Designing a minibinder against a CesT family chaperone

The surface that concerned us was a beta sheet, its exposed edge, and the helices and loops around it, with hydrophobic patches set among charged side chains. It belongs to our target, a CesT family type III secretion system chaperone from Lacisediminimonas. Every structure and binding prediction here came from computation rather than measurement.

The target sequence was: MSWIEQSIKQFGRSVGISSLAFDGDGALRLGTGSGGTIELHHQHELSPPALLIIVSELVGFNRAARLRAALRLADFRQQAVSPLHVALDGDQLVLATRMDERAFSHPALESVLDQLDRLHLHIAERG

Our starting minibinder, 69 residues long, was: MKKKIEIGEFKKVSKKRKKKVKKFFKFAEKLKKQQKKLAEETGDEEEVEEAALNELEKTADIDDDDGDD

Predicted complex (target, then binder):
Amino acid sequence: MSWIEQSIKQFGRSVGISSLAFDGDGALRLGTGSGGTIELHHQHELSPPALLIIVSELVGFNRAARLRAALRLADFRQQAVSPLHVALDGDQLVLATRMDERAFSHPALESVLDQLDRLHLHIAERG
Amino acid sequence: MKKKIEIGEFKKVSKKRKKKVKKFFKFAEKLKKQQKKLAEETGDEEEVEEAALNELEKTADIDDDDGDD
Repeated sequence: MSWIEQSIKQFGRSVGISSLAFDGDGALRLGTGSGGTIELHHQHELSPPALLIIVSELVGFNRAARLRAALRLADFRQQAVSPLHVALDGDQLVLATRMDERAFSHPALESVLDQLDRLHLHIAERG
Repeated sequence: MKKKIEIGEFKKVSKKRKKKVKKFFKFAEKLKKQQKKLAEETGDEEEVEEAALNELEKTADIDDDDGDD
């Protein structure tokens, strides 16, 4: 079992999932209590290989103001998470980042997820 | 407020979803490059925001057109 797989199992235990694992293509997706999602994609073909870490939340209302807030957080002059990527998936605001697999660990994953969650909360406050 | 994300359920990731995620990352990187370029050319923060917002709204429809034909 690789340290990446071990880190995922450790993360699963910390959130109450006893057998959390990537699928055969290196992906996993979890629903959150807020109706959003957390996704991880292990991109083996990248150089260096990396983990794509994605947190999505429903925008709800004040869409334009919240999207502007998200774009300001991802602005090249301000980098709360580096890199920070913003996109839409229907009505869900997608905040995502990339982590070199050599930096990946259970604590690193929790730190990034916490940072992305805080950014979603900040964006929601702008509405 | 210090709050962990509460994880409620495991969800299946389809092949279409995996492709969509790659498209999202490619789009997001292009958007960031476009924002930098426009900011350097104009210096008008409102113009940069309006252009980026218009491009971001386009991602909401990334896969809808491909699936209906």

The binder's first helix led into a loop that ran along the sheet's edge. Its second helix crossed the face of the sheet, and its third lay against the target helix carrying L67 and L71. Each mutant was made from the current lead and compared with it, beginning with this starting design.

1. The first mutant carried M1Q, and it was predicted to bind about as tightly as the current lead. Neither methionine nor the more polar glutamine held a lasting contact with the target from the binder's N-terminus, so there was apparently little to gain or lose. The lead stayed as it was.

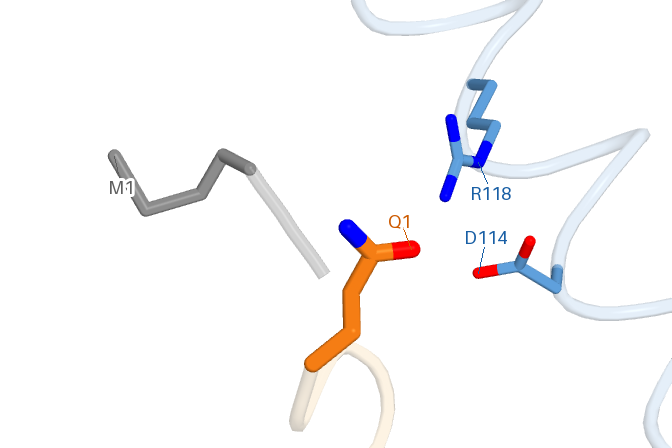
M1Q is shown near target D114 and R118, with the old binder overlaid on the new pose, the old side chain gray, the new one orange and target residues blue. Throughout, dashed lines are the polar contacts of just the one model drawn; the description keeps to bonds found in a majority of the models.

2. Under K2Y, predicted binding was essentially unaffected. This lysine in the binder's first helix had no stable partner on the target, and the aromatic ring that replaced it found none either. We kept the lysine.

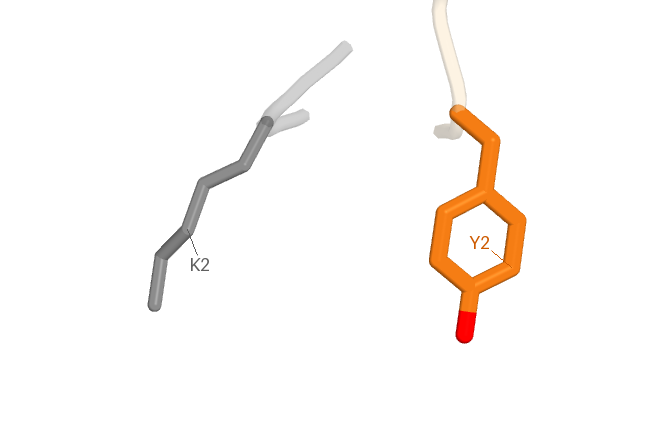
K2Y is shown with the old binder overlaid on the new pose and no target residue near enough to draw.

3. For the A28I mutant, modelled binding deteriorated. The alanine, in the binder's second helix, rested against H85 on a target strand, and isoleucine touched that same residue without adding a partner. A plausible reading is that this spot had little room for a bulky, branched hydrocarbon. The substitution was dropped.

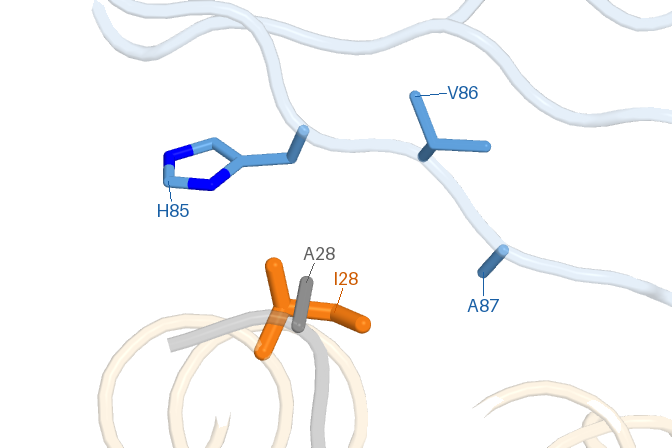
A28I is shown beside target H85, V86 and A87.

4. Predicted affinity for the K11Q and A52W mutant stayed about the same. In the binder's loop, glutamine preserved the backbone pairing with target R29 and added a hydrogen bond to that residue. In the third helix, tryptophan lost alanine's contact with target L71. Binder E49 also lost its salt bridge to target R68, and binder L56 lost target L67 and V86, while binder E29 gained a hydrogen bond to target H85. Gains and losses may have cancelled, and neither substitution was kept.

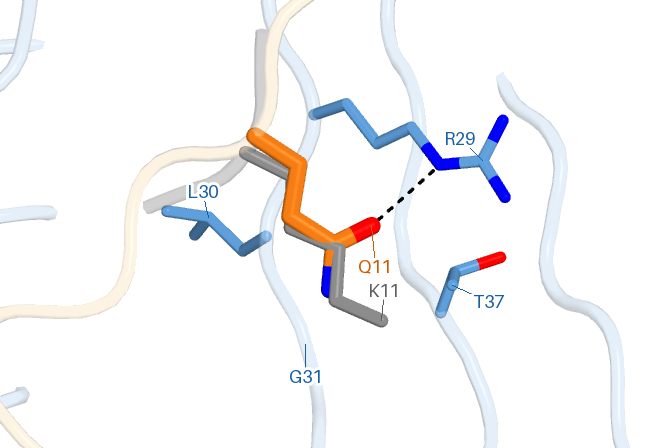
K11Q is shown with target R29, L30, G31 and T37.

5. With K11R, the binder was expected to hold the target about as strongly as before. Arginine retained the positive charge, the backbone hydrogen bond to target R29 and the contact against that residue. Since main-chain pairing needs no particular side chain, this tolerance made sense. Binder K32 also came to touch target H85, but the lead was unchanged.

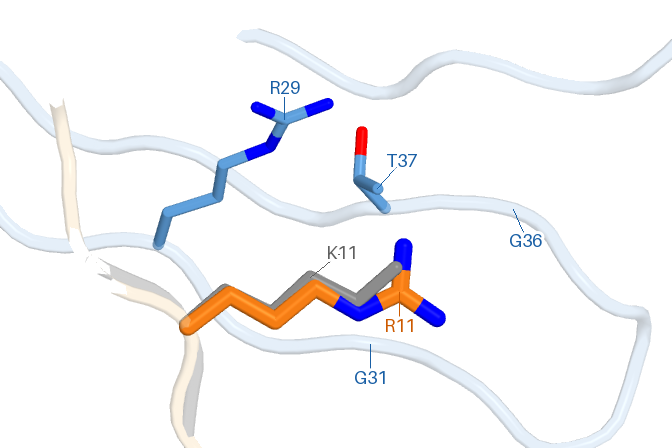
K11R is shown with target R29, G31, G36 and T37.

6. Next came I5V, and the result was a predicted binder on a par with the current lead. In the first helix, isoleucine had leaned on target I38, whereas the shorter valine met target V15 and L30, and binder E6 reached target T32. One hydrophobic contact seemed to have been traded for another, and isoleucine remained.

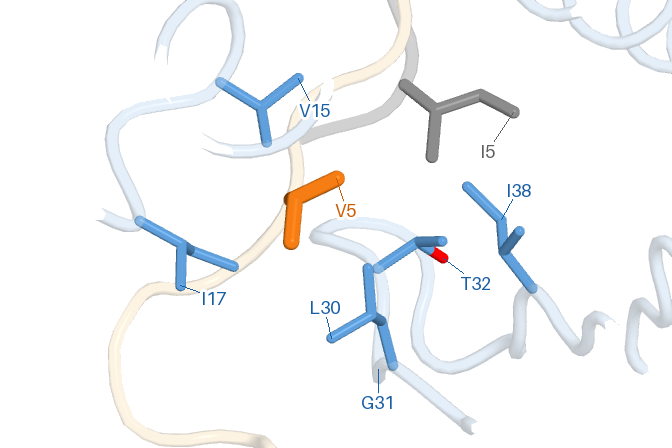
I5V is shown among target V15, L30, T32 and I38, with the old binder overlaid on the new pose.

7. Under K4L and K36R together, computed binding hardly changed. Binder K4, in the first helix, had made no persistent contact, and leucine there touched target D117, whose charge it could not complement. In the second helix, arginine lay against target F76 as lysine had, both offering a long, positively charged side chain to the ring. Neither was adopted.

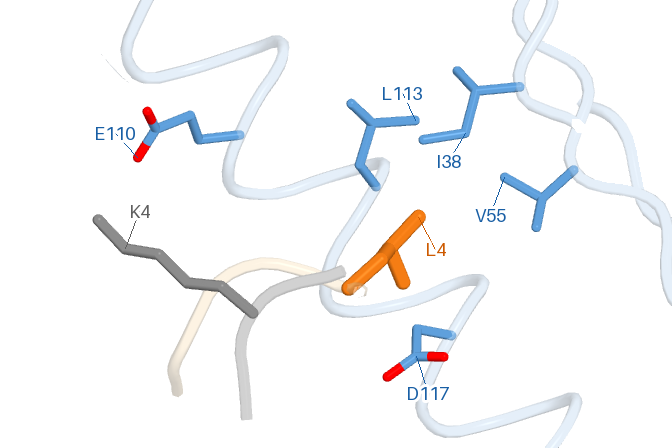
K4L is shown with target I38, V55, L113 and D117.

8. For the F24M and A28T mutant, predicted binding persisted much as it was. Both sites lay in the second helix. Phenylalanine had covered target A87, L88 and D89, while methionine kept only A87. Threonine stayed against target H85 and added a hydrogen bond that alanine could not make. Elsewhere, binder T59 gained target A87 and binder F25 lost target T97. The new hydrogen bond may have offset the reduced packing, but the pair could not tell us, and it was set aside.

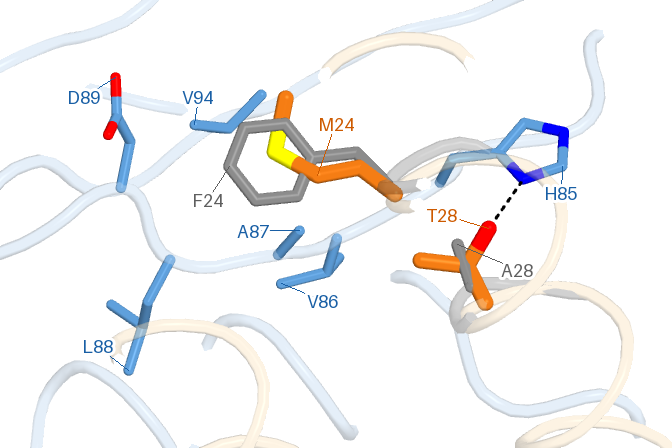
F24M and A28T are shown along the target stretch from H85 to D89, with V94.

9. Predicted affinity for the I7D and F10N mutant held roughly level. Aspartate in the first helix gave up isoleucine's contact with target I17. Asparagine in the loop kept target L20, lost L30 and hydrogen-bonded to the backbone of target A21, while binder M1 reached target D117. Replacing these hydrophobic side chains cost surprisingly little, perhaps because the new contacts compensated. The lead did not change.

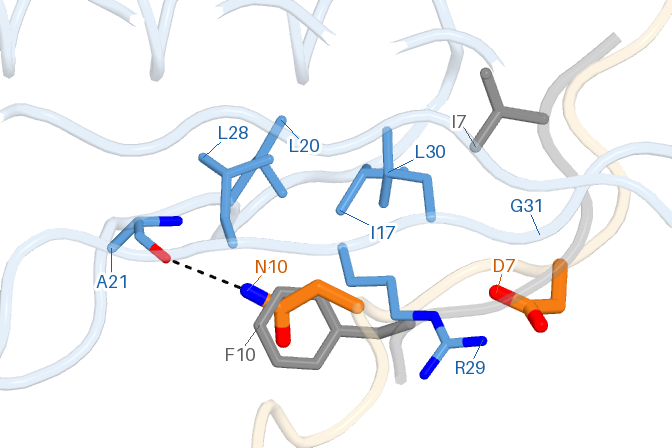
F10N and I7D are shown with target I17, L20, A21 and L30.

10. Given K11Y, the binder was predicted to bind just about as strongly. Tyrosine spread over target R29, L30 and G31, but the backbone hydrogen bond to R29 disappeared. Binder K3 meanwhile touched target I38 and formed a salt bridge with target D117. These additions may have made up for the lost pairing. Lysine stayed.

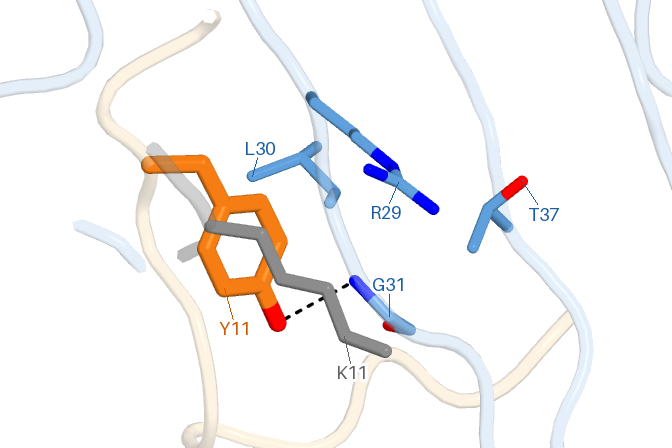
K11Y is shown against target R29, L30, G31 and T37.

11. We then evaluated E57M with A60M, both in the third helix, and obtained a binder modelled to be about as tight as the current lead. Methionine at 57 lost glutamate's salt bridge to target R63 and only grazed target L67 and L88. Methionine at 60 touched target L88, as alanine had. Binder E49 lost its bridge to target R68 and binder L56 lost target L88, while binder K32 gained target H85. The contacts did not explain why these losses were tolerated. The pair was not kept.

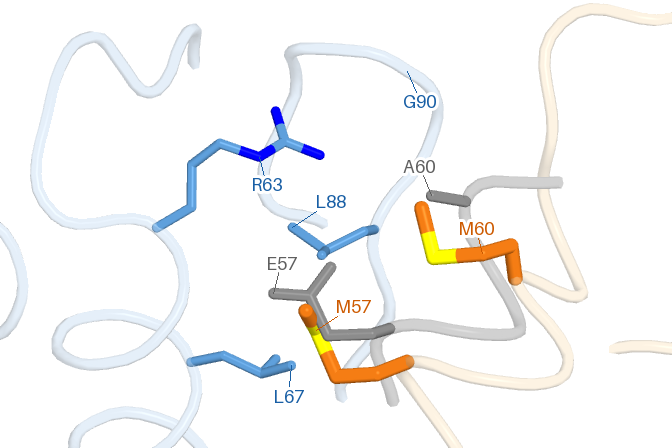
A60M and E57M are shown with target R63, L67, L88 and G90.

12. Under E6K and V13R, predicted binding was little affected. Position 6, in the first helix, only skimmed target G31, T32 and G33 with either charge. Valine in the loop had sat on target A27, L28 and R29, whereas arginine merely brushed the acidic target D23 and D25. Binder M1 picked up target I38 and D117, possibly balancing that loss. We stayed with the lead.

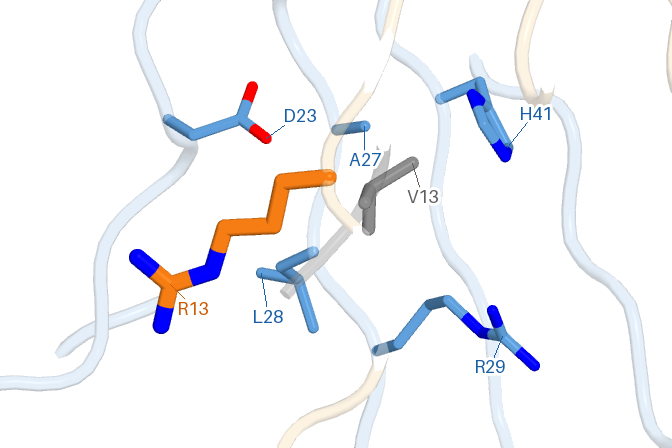
V13R is shown with target D23, A27, L28, R29 and H41.

13. For the E6D and A39T mutant, computed binding remained much the same. The shorter acid at position 6 made the same glancing approach to target G31, T32 and G33. In the second helix, threonine touched target F76 just as alanine had. Neither found a new partner, and neither was retained.

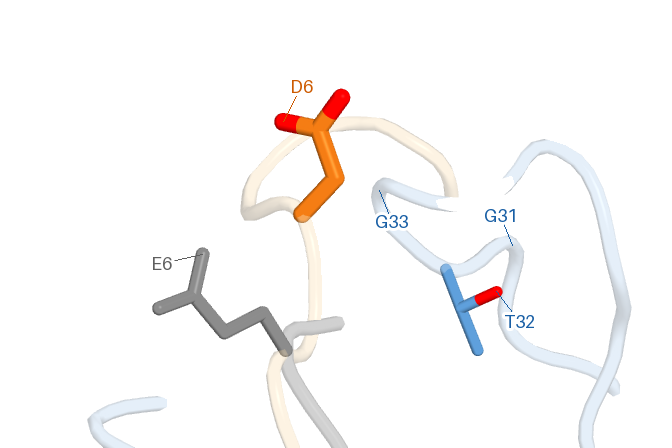
E6D is shown near target G31, T32 and G33, with the old binder overlaid on the new pose.

14. Predicted affinity for the I7D and A39L mutant went up. Aspartate again lost isoleucine's contact with target I17. Leucine, longer than alanine, extended from target F76 to R77, where a hydrophobic side chain could suit both the ring and arginine's aliphatic stem. Binder M1 also gained target I38 and D117, and binder R17 settled against target R29. Leucine's reach was an attractive explanation, but neither substitution was tested alone, so the credit belonged to the pair. Both were carried forward in the new lead.

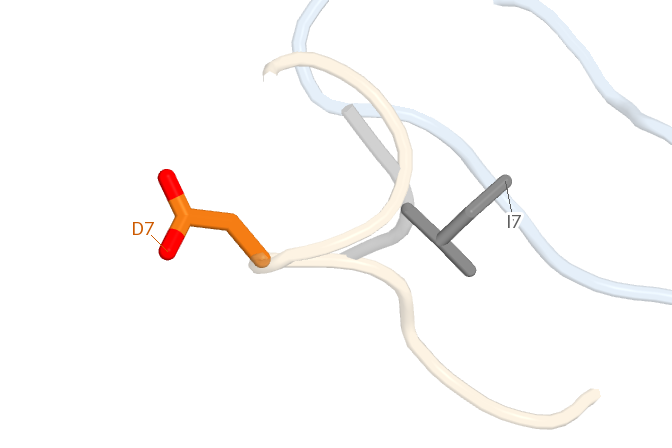
I7D is shown with the old binder overlaid on the new pose and no target residue within drawing range.

15. With K4M and K22E, the binder was expected to bind less strongly. In the current lead, binder K4 now touched target S34 and formed salt bridges with target E57 and D117. Methionine kept the backbone hydrogen bond to target G33 and touched target T32 and D117, but could not pair charges. In the second helix, reversing the charge at 22 removed the bridge to target E45, leaving only a faint contact with target Q43. Binder M1 also moved from target I38 and D117 to F11, and binder K11 lost target G31. Either loss of charge pairing could have mattered, and we discarded both substitutions.

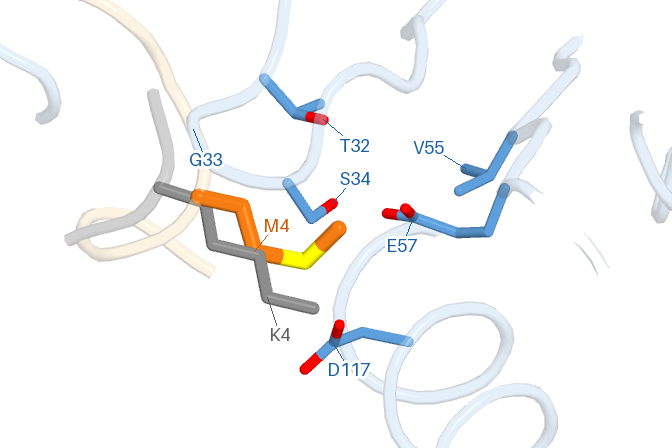
K4M is shown with target T32, G33, S34, E57 and D117.

16. Pairing K4M with E49D gave a looser predicted binder than the current lead. Methionine again forfeited the salt bridges, though it touched target T32, I38 and D117. In the third helix, the shorter aspartate lost glutamate's bridges to target R68 and R72 and sat near the like-charged target D75. Binder M1 again lost target I38 and D117, and target L28 exchanged binder F10 for V13. K4M was a shared suspect in this mutant and the previous one, but its partner substitutions also broke salt bridges, so blame stayed uncertain. Neither was kept.

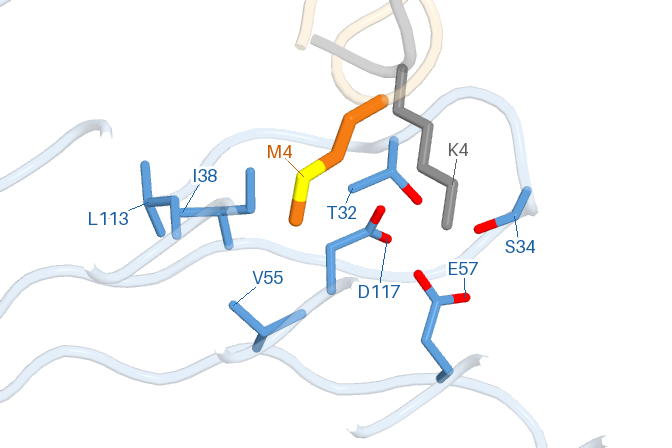
K4M is shown with target T32, I38, E57 and D117.

17. Under A28S, predicted binding was better. Serine preserved alanine's contact with target H85 and added hydrogen bonds to that histidine and to the backbone of target V86. Binder K18 also gained target H41. The site appeared to favor a small side chain with a hydroxyl. Isoleucine had brought bulk without hydrogen bonding, while the branched threonine, tested alongside F24M, had bonded to H85 but not V86. Serine was carried forward.

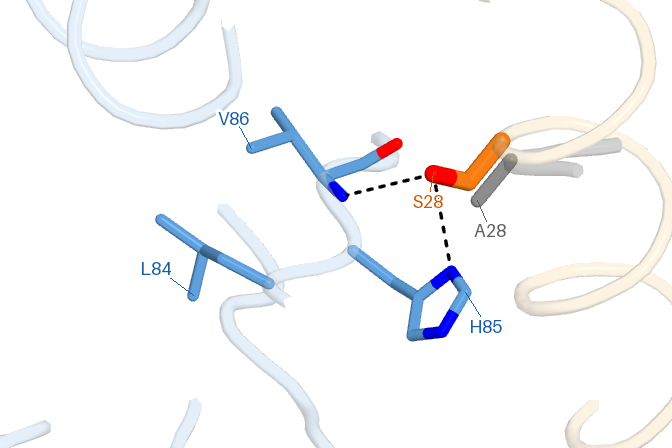
A28S is shown with target L84, H85 and V86.

That mutant was the best design overall. It combined I7D, A28S and A39L, was predicted to bind far better than the starting design, and had a confidently modelled interface.

Its sequence was: MKKKIEDGEFKKVSKKRKKKVKKFFKFSEKLKKQQKKLLEETGDEEEVEEAALNELEKTADIDDDDGDD

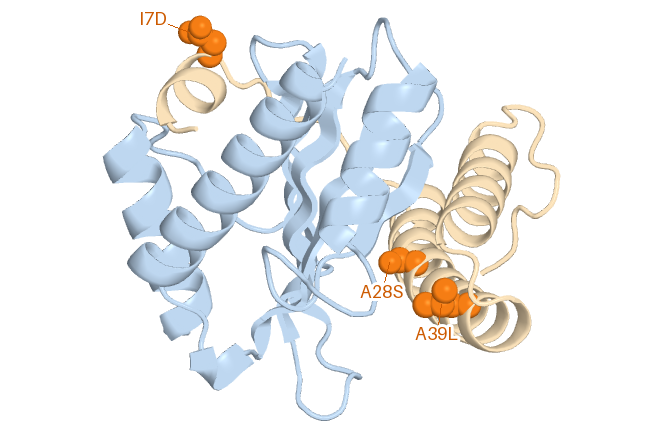
The final complex is shown with the target pale blue, the binder pale orange and the side chains that differ from the start as orange spheres.

So what did this target want? The predictions favored a hydrophobic core, with binder V21, F24 and F25 on the sheet around target I54, A87 and A96, and binder L53 and L56 around target L67 and L71, although most of these positions were never varied. At the sheet's edge, binder E9 and K11 paired through their backbones with target G31 and R29, and position 11 accepted varied side chains. The clearest preference was for serine at binder position 28, facing target H85 and V86. Leucine at 39, against target F76 and R77, was favored in company with aspartate at 7.

Around that core, the models favored complementary charges: binder K4 by target E57 and D117, binder K22 by target E45, and binder E49, long enough to reach target R68 and R72. They argued against a bulky hydrophobic residue at 28, and against giving up the salt bridges of K4 together with those of K22 or E49. Extra bulk that reached no new partner, as at 2, 52 and 60, brought no predicted benefit in the mutants tried.